Mutation trials on a minibinder against a glutaredoxin domain-containing protein

The target is a glutaredoxin domain-containing protein.

Target sequence: MSCEKSFFIIIYGKDNCPHCVRAKEFAISKGLPFVYKTLGDGYTKEELIEKCSPIVPRTLPQIFLESDLDSIHIGGADDFISFVKNGFGEKK

Starting minibinder sequence: QPLTPMELFVIMLRNMKKIGVSKAEREALARNGAFSKKYVKEYKRYRKLFEKAGVSKRDLRAYDAFIKWLKQ

Modelled complex:
Amino acid sequence: MSCEKSFFIIIYGKDNCPHCVRAKEFAISKGLPFVYKTLGDGYTKEELIEKCSPIVPRTLPQIFLESDLDSIHIGGADDFISFVKNGFGEKK
Amino acid sequence: QPLTPMELFVIMLRNMKKIGVSKAEREALARNGAFSKKYVKEYKRYRKLFEKAGVSKRDLRAYDAFIKWLKQ
């Protein structure tokens, strides 16, 4: 159904989180397909810890590239923005 | 309609998984400059491995396009 796209982004965030807002607004500005999940509403801390394992998430947001049953942990907001800028053909 | 460099990279990640490249290594690549010219030699090595592993001609063509884009 909705999986005709080759990838989408999951942003694990929370309320009152400036870096989460920054990551979400950046995804919107680039027209990236994404899902935003809010701690306590769309996921639990335990679920995020398990998904990030063996890396222990110490901050939010935590952002993943999802494709074809693969889930690649990109990192936080800065890691995500850097990855997308490079991948959107912003050549030097 | 041509695939974007990001879509081409996702195809590469899928084929890396098929040939047994670890999740940790794929994640490091995504974080550390997947779209950089400095990795062209490494990506050409993967391209040879994909072909030997029987990756489809469609995916190999996409990967060749990705390498071409990186070299520009």

All structures and outcomes here are computational predictions, and no effect on binding has been measured by experiment.

Trial 1, L49K+W69Y, ranks about the same as the starting design, which remains the template, the best design so far on which each trial is made. Binder position 49, in helix 3, has no stable contact with the target as either leucine or lysine. In binder helix 4, Trp69 lies against target Gly89 and Lys91 and makes a backbone hydrogen bond to Lys91, whereas Tyr69 hydrogen bonds to the Gly89 backbone. One set of contacts may roughly compensate for the other.

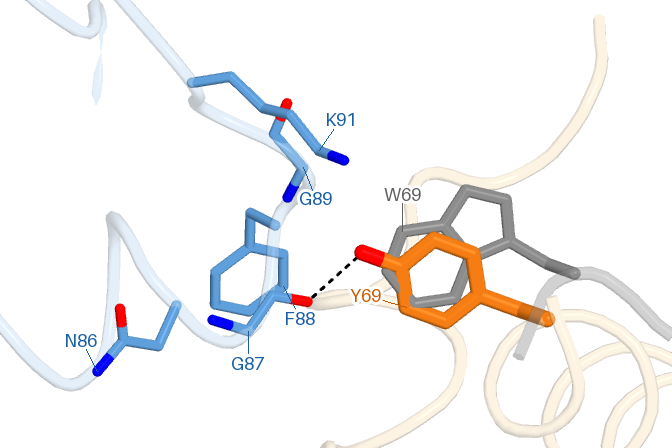
W69Y near target Gly87, Gly89 and Lys91, with the old side chain in gray, the new one in orange and target residues in blue. The close-ups each come from a single predicted structure, whose polar contacts are dashed; a bond that most other predictions lack is treated as absent in the text.

Trial 2, L13M+R26Y, ranks far worse. In the template, Leu13 of helix 1 only grazes target Leu65, Asp70 and Ile72, while Arg26 of helix 2 forms a salt bridge with Asp70 and rests on Ile72. The mutant cannot be placed reliably on the target. Losing the positive charge is a plausible cause, but the two mutations are not separated.

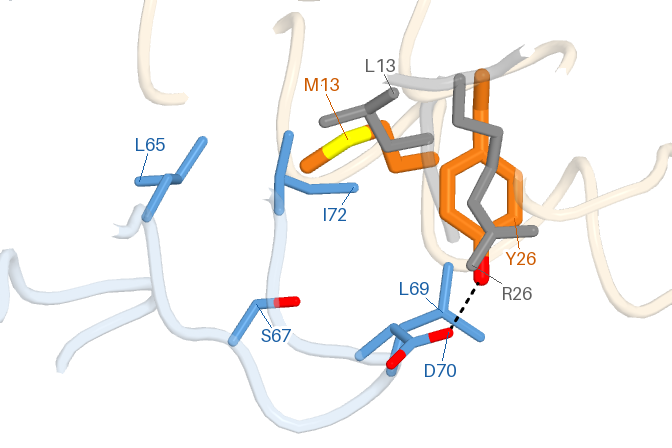
L13M+R26Y beside target Leu65, Asp70 and Ile72.

In trial 3, F9E+E27V ranks far worse than the template. Phe9 in binder helix 1 covers target Phe83, and Glu27 in helix 2 lies along target Ile72 and His73, hydrogen bonding to the His73 backbone. With both replaced, no dependable model of the complex emerges. A charge facing an aromatic ring could be costly, as could valine's lack of a hydrogen-bonding side chain.

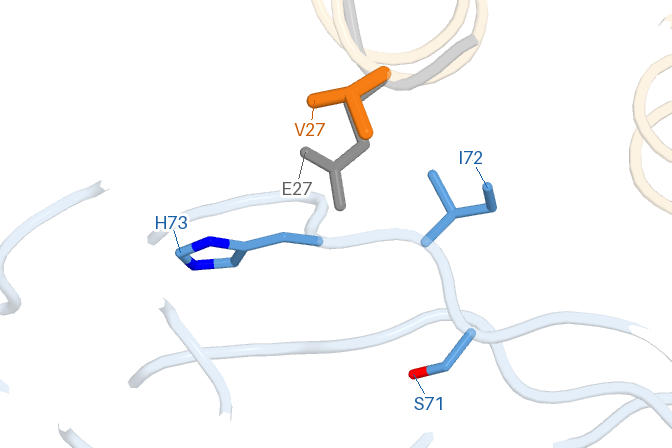
E27V with target Ser71, Ile72 and His73.

Trial 4 makes the mutation M6I, and the design ranks better. Met6, in binder helix 1, touches target Phe7 and Phe83 and shares a backbone-to-backbone hydrogen bond with Gly87. Ile6 keeps all of this and also packs against target Val84, Gly87 and Phe88. Its branched, greasy side chain seems to fill this hydrophobic patch more fully. The M6I design becomes the template.

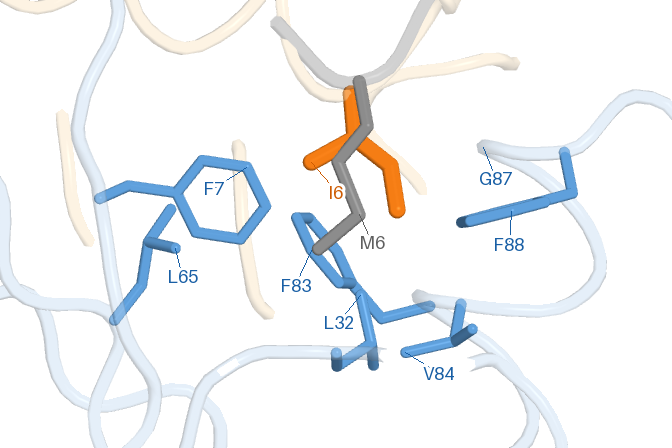
M6I among target Phe7, Phe83, Val84, Gly87 and Phe88.

With F35L, trial 5 ranks worse. Phe35 reaches from a binder loop to target Phe83, Asn86 and Gly87. Leu35 still meets Asn86 and Gly87 but loses Phe83, which suggests that a smaller aliphatic side chain cannot stand in for the ring. The template keeps Phe35.

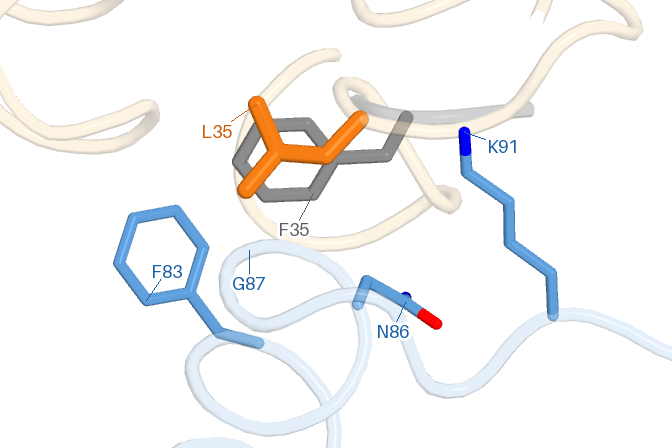
F35L next to target Phe83, Asn86 and Gly87.

Trial 6, R26V, ranks worse. Binder Val26 sits against target Ile72, and binder Phe9 gains contact with target Leu65, but the salt bridge to target Asp70 is gone. The added hydrophobic contact apparently does not make up for the charge pair.

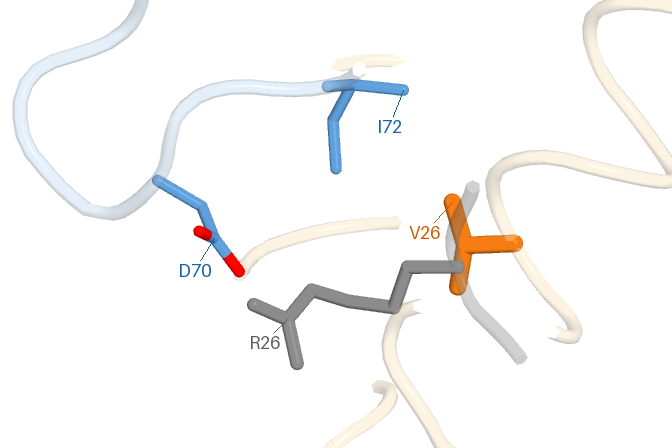
R26V beside target Asp70 and Ile72.

Trial 7 introduces I6N and ranks worse. Binder Asn6 touches target Phe7, Phe88 and Gly89, giving up isoleucine's contacts with Phe83, Val84 and Gly87, including the backbone hydrogen bond. Other contacts rearrange: binder Pro5 and Val10 leave target Gly87 and Leu65, respectively, while the gains include a hydrogen bond from binder Arg31 to the target Ile74 backbone. A polar amide is probably a poor match for so hydrophobic a patch.

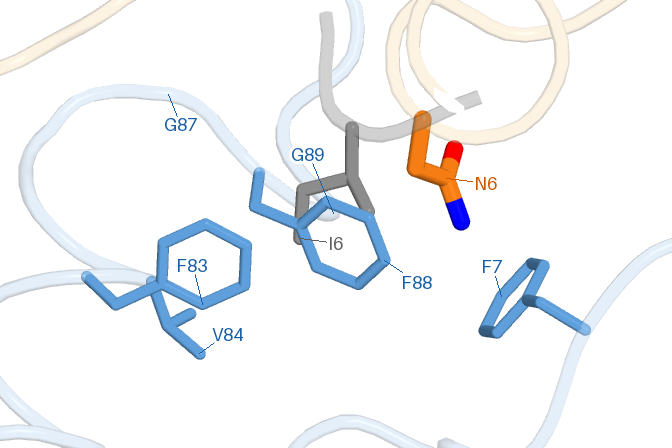
I6N among target Phe7, Phe83, Val84, Phe88 and Gly89.

In trial 8, I6Q+R26D ranks far worse. The model gives no trustworthy placement, so new contacts cannot be read. The mutations replace the binder's hydrophobic contact with the target phenylalanines by a polar group, and its salt bridge partner for target Asp70 by an acid. Either or both could be responsible.

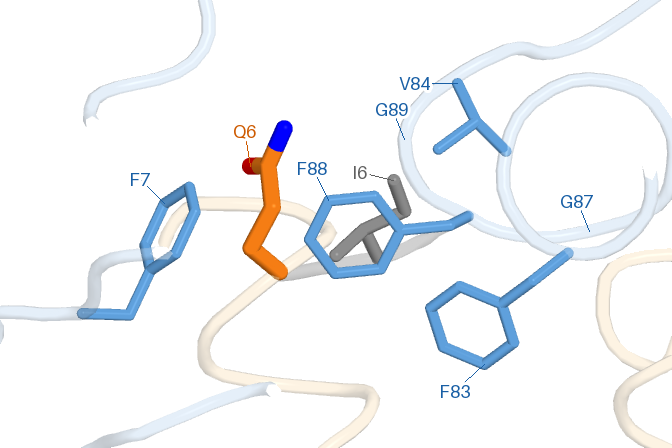
I6Q with target Phe7, Phe83, Val84 and Phe88.

Trial 9, I6N+E7R, ranks far worse. In the template, binder Glu7 joins its helix 1 neighbor Ile6 against target Phe7; how the mutant would sit is uncertain. Since I6N alone does less harm, Arg7 appears to add to the damage, at least alongside Asn6.

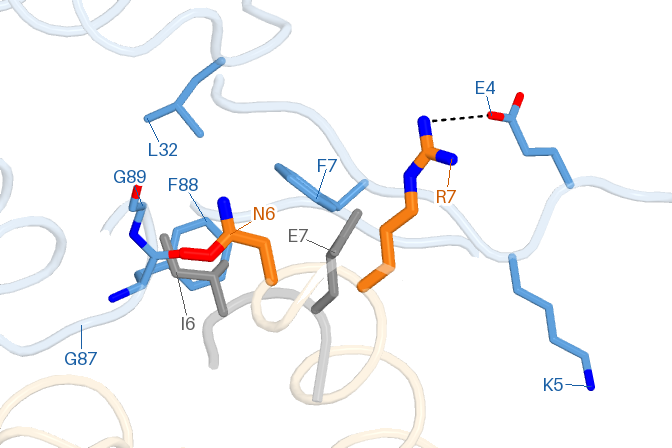
I6N+E7R near target Lys5, Phe7 and Phe88.

K17R, in trial 10, ranks about level with the template and is not carried forward. In this model, both lysine and arginine at this position of binder helix 1 only brush target Leu69 and Asp70. Exchanging one long, positive side chain for another at so light a contact seems to matter little.

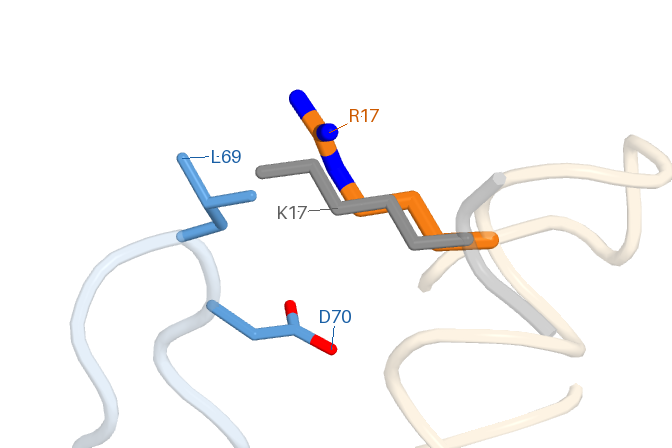
K17R beside target Leu69 and Asp70.

Trial 11 combines E27D+Y63N and ranks better. The shorter Asp27 keeps the contact with target His73 and the hydrogen bond to its backbone, but no longer touches Ile72. Position 63, in binder helix 4, has no lasting target contact before or after. The binder shifts, bringing its Phe9 onto target Leu65 and Phe88 and its Leu13 onto target Ile72. Meanwhile its Pro5 and Ile6 lose their packing against target Gly87, and its Phe35 leaves target Phe83. The new seating of helix 1 may explain the gain, though neither mutation can be credited alone. Both enter the template.

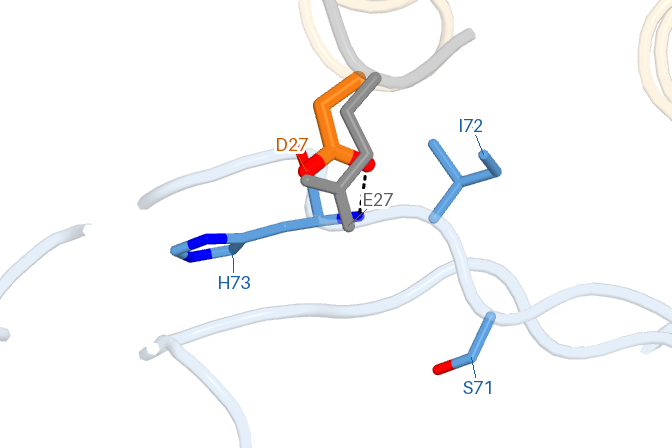
E27D with target Ser71, Ile72 and His73.

With T4S+Y39R, trial 12 ranks far better. Neither binder position 4, in the loop before helix 1, nor position 39, in helix 3, holds a contact with the target in either form. Elsewhere, binder Ile6 gains target Phe83 and binder Phe35 gains Phe83 and Asn86, while binder Phe9 leaves target Phe88 and binder Ala30 eases off Phe83. The effect is presumably indirect, and the contacts do not explain its size. This design is now the template.

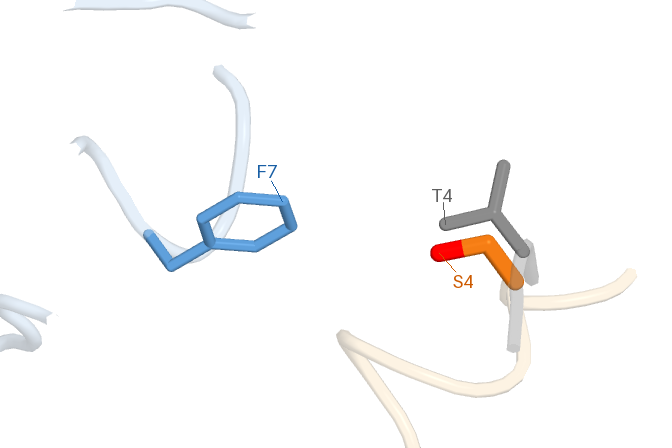
T4S shown with target Phe7.

Trial 13, R26E, ranks far worse. Where binder Arg26 pairs with target Asp70, Glu26 brings a negative charge close to it while leaning on Ile72. Binder Lys17 trades its hydrogen bond to the target Leu69 backbone for a salt bridge with Asp70, and binder Arg14 pairs with target Asp68. These new pairs seem unable to offset the lost bridge and the likely repulsion.

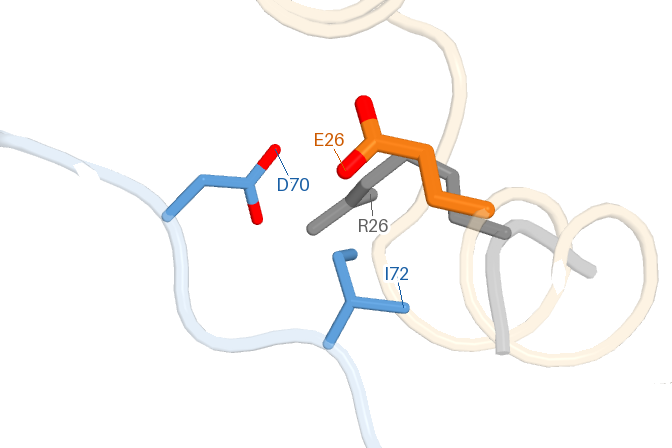
R26E beside target Asp70 and Ile72.

In trial 14, P5Y+A30I ranks far worse. Pro5 in binder helix 1 hardly reaches target Gly87, and Ala30 in helix 2 only skims target Ile72 and Phe83. Both replacements make fuller contact, Tyr5 with Gly87 and Ile30 with Ile72, Ile74 and Phe83, but binder Arg31 loses its hold on Ile74. The added bulk may crowd the interface, though the trial does not show which mutation is responsible.

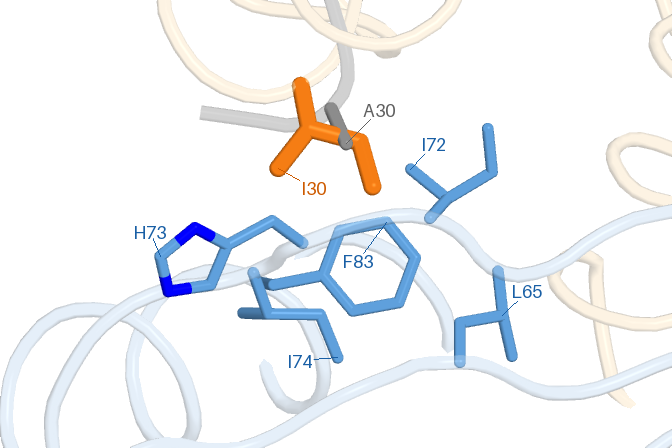
A30I among target Ile72, Ile74 and Phe83.

Trial 15 brings in D27T+R31Y and ranks far worse. Asp27 and Arg31, a turn apart on binder helix 2, both hydrogen bond to the backbone of target His73. Thr27 makes only glancing contact, and Tyr31 spreads over target Ile55, His73, Ile74 and Gly75. Neither keeps its hydrogen bond, so broader packing appears to be a poor substitute for these polar links to the target strand.

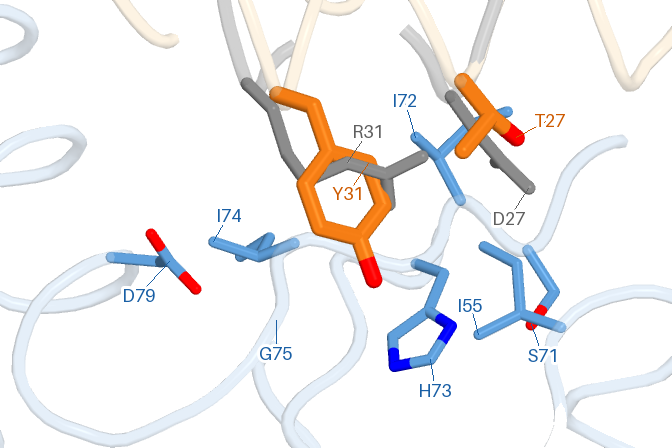
D27T+R31Y with target Ile55, His73, Ile74 and Gly75.

F35Y, in trial 16, ranks worse. Binder Tyr35 meets target Phe83, Asn86 and Gly87 just as phenylalanine does, although binder Phe9 comes away from target Leu65. The added hydroxyl may disturb the fit, but the local contacts do not explain the drop.

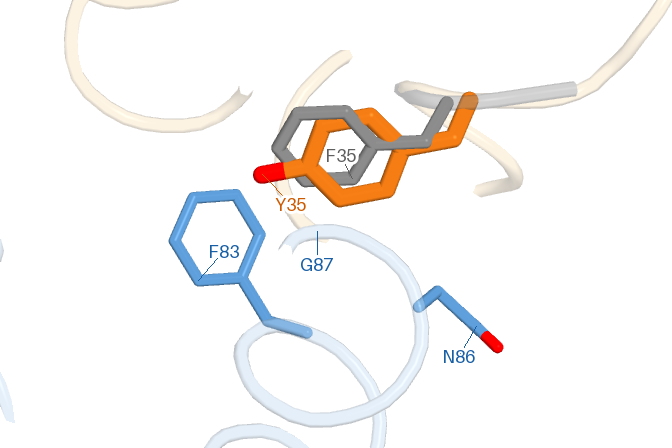
F35Y next to target Phe83, Asn86 and Gly87.

Trial 17, R31E, ranks far worse. Binder Glu31 still touches target Ile74 and both contacts and hydrogen bonds to His73, but arginine's bond to the His73 backbone is lost. Binder Lys23 gains target Ile72, and binder Trp69 loses target Gly87. The missing backbone bond, shared with Tyr31, is a plausible cause, and the charge reversal may add to it.

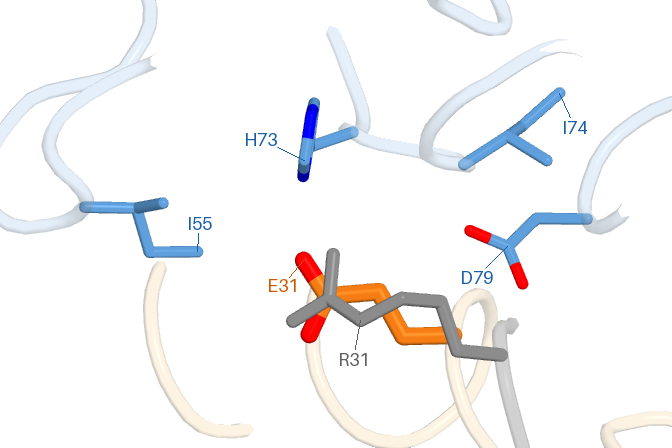
R31E near target His73, Ile74 and Asp79.

Trial 18 makes R26V on the current template, where it ranks far worse. Binder Val26 loses the salt bridge to target Asp70 and this time finds no stable contact of its own. Binder Lys17 leaves the target Leu69 backbone to pair with Asp70, and binder Phe9 loses target Leu65. As with R26E, a bridge from Lys17 does not seem to replace the one from Arg26.

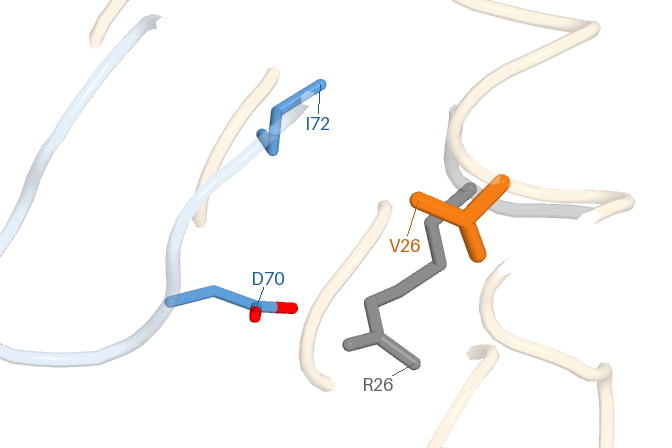
R26V with target Asp70 and Ile72.

The best design overall comes from trial 12 and carries T4S+M6I+E27D+Y39R+Y63N. It ranks far better than the starting design, and its interface is predicted with confidence.

Final sequence: QPLSPIELFVIMLRNMKKIGVSKAERDALARNGAFSKKRVKEYKRYRKLFEKAGVSKRDLRANDAFIKWLKQ

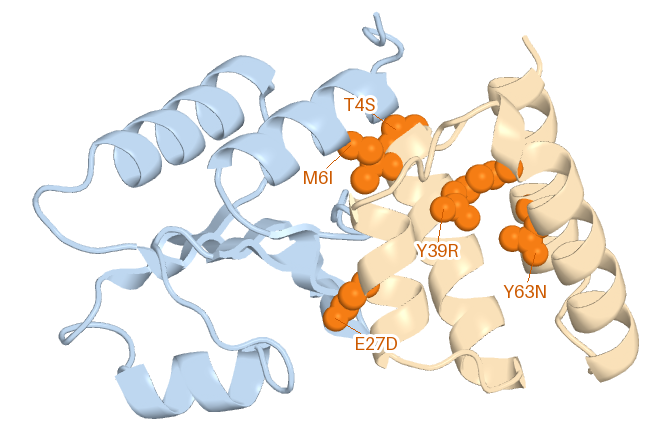
The whole final complex, with the target in pale blue, the binder in pale orange and side chains that differ from the start as orange spheres.

The predictions favor a binder that covers the target's hydrophobic patch of Phe7, Leu65, Phe83 and Phe88 with nonpolar side chains. On the binder, isoleucine suits position 6 better than methionine or asparagine, with Phe9 and Val10 beside it and Leu13 reaching target Ile72. Phenylalanine is preferred to leucine or tyrosine at binder position 35. Along the target's Asp70 to Ile74 strand, the predictions favor polar partners from binder helix 2: Arg26 for the salt bridge, and Asp27 and Arg31 for hydrogen bonds to the target His73 backbone. The gains from Asp27 with Asn63, and from Ser4 with Arg39, are known only as pairs, and the latter shows that residues outside the interface can matter.

Binder positions 17 and 69 appear to tolerate conservative changes. The predictions disfavor polar or charged replacements facing the hydrophobic patch, loss of Arg26, and acids at positions 26 or 31. Paired mutations also argue against added bulk at positions 5 and 30, and against giving up the hydrogen bonds to the target strand in exchange for more packing.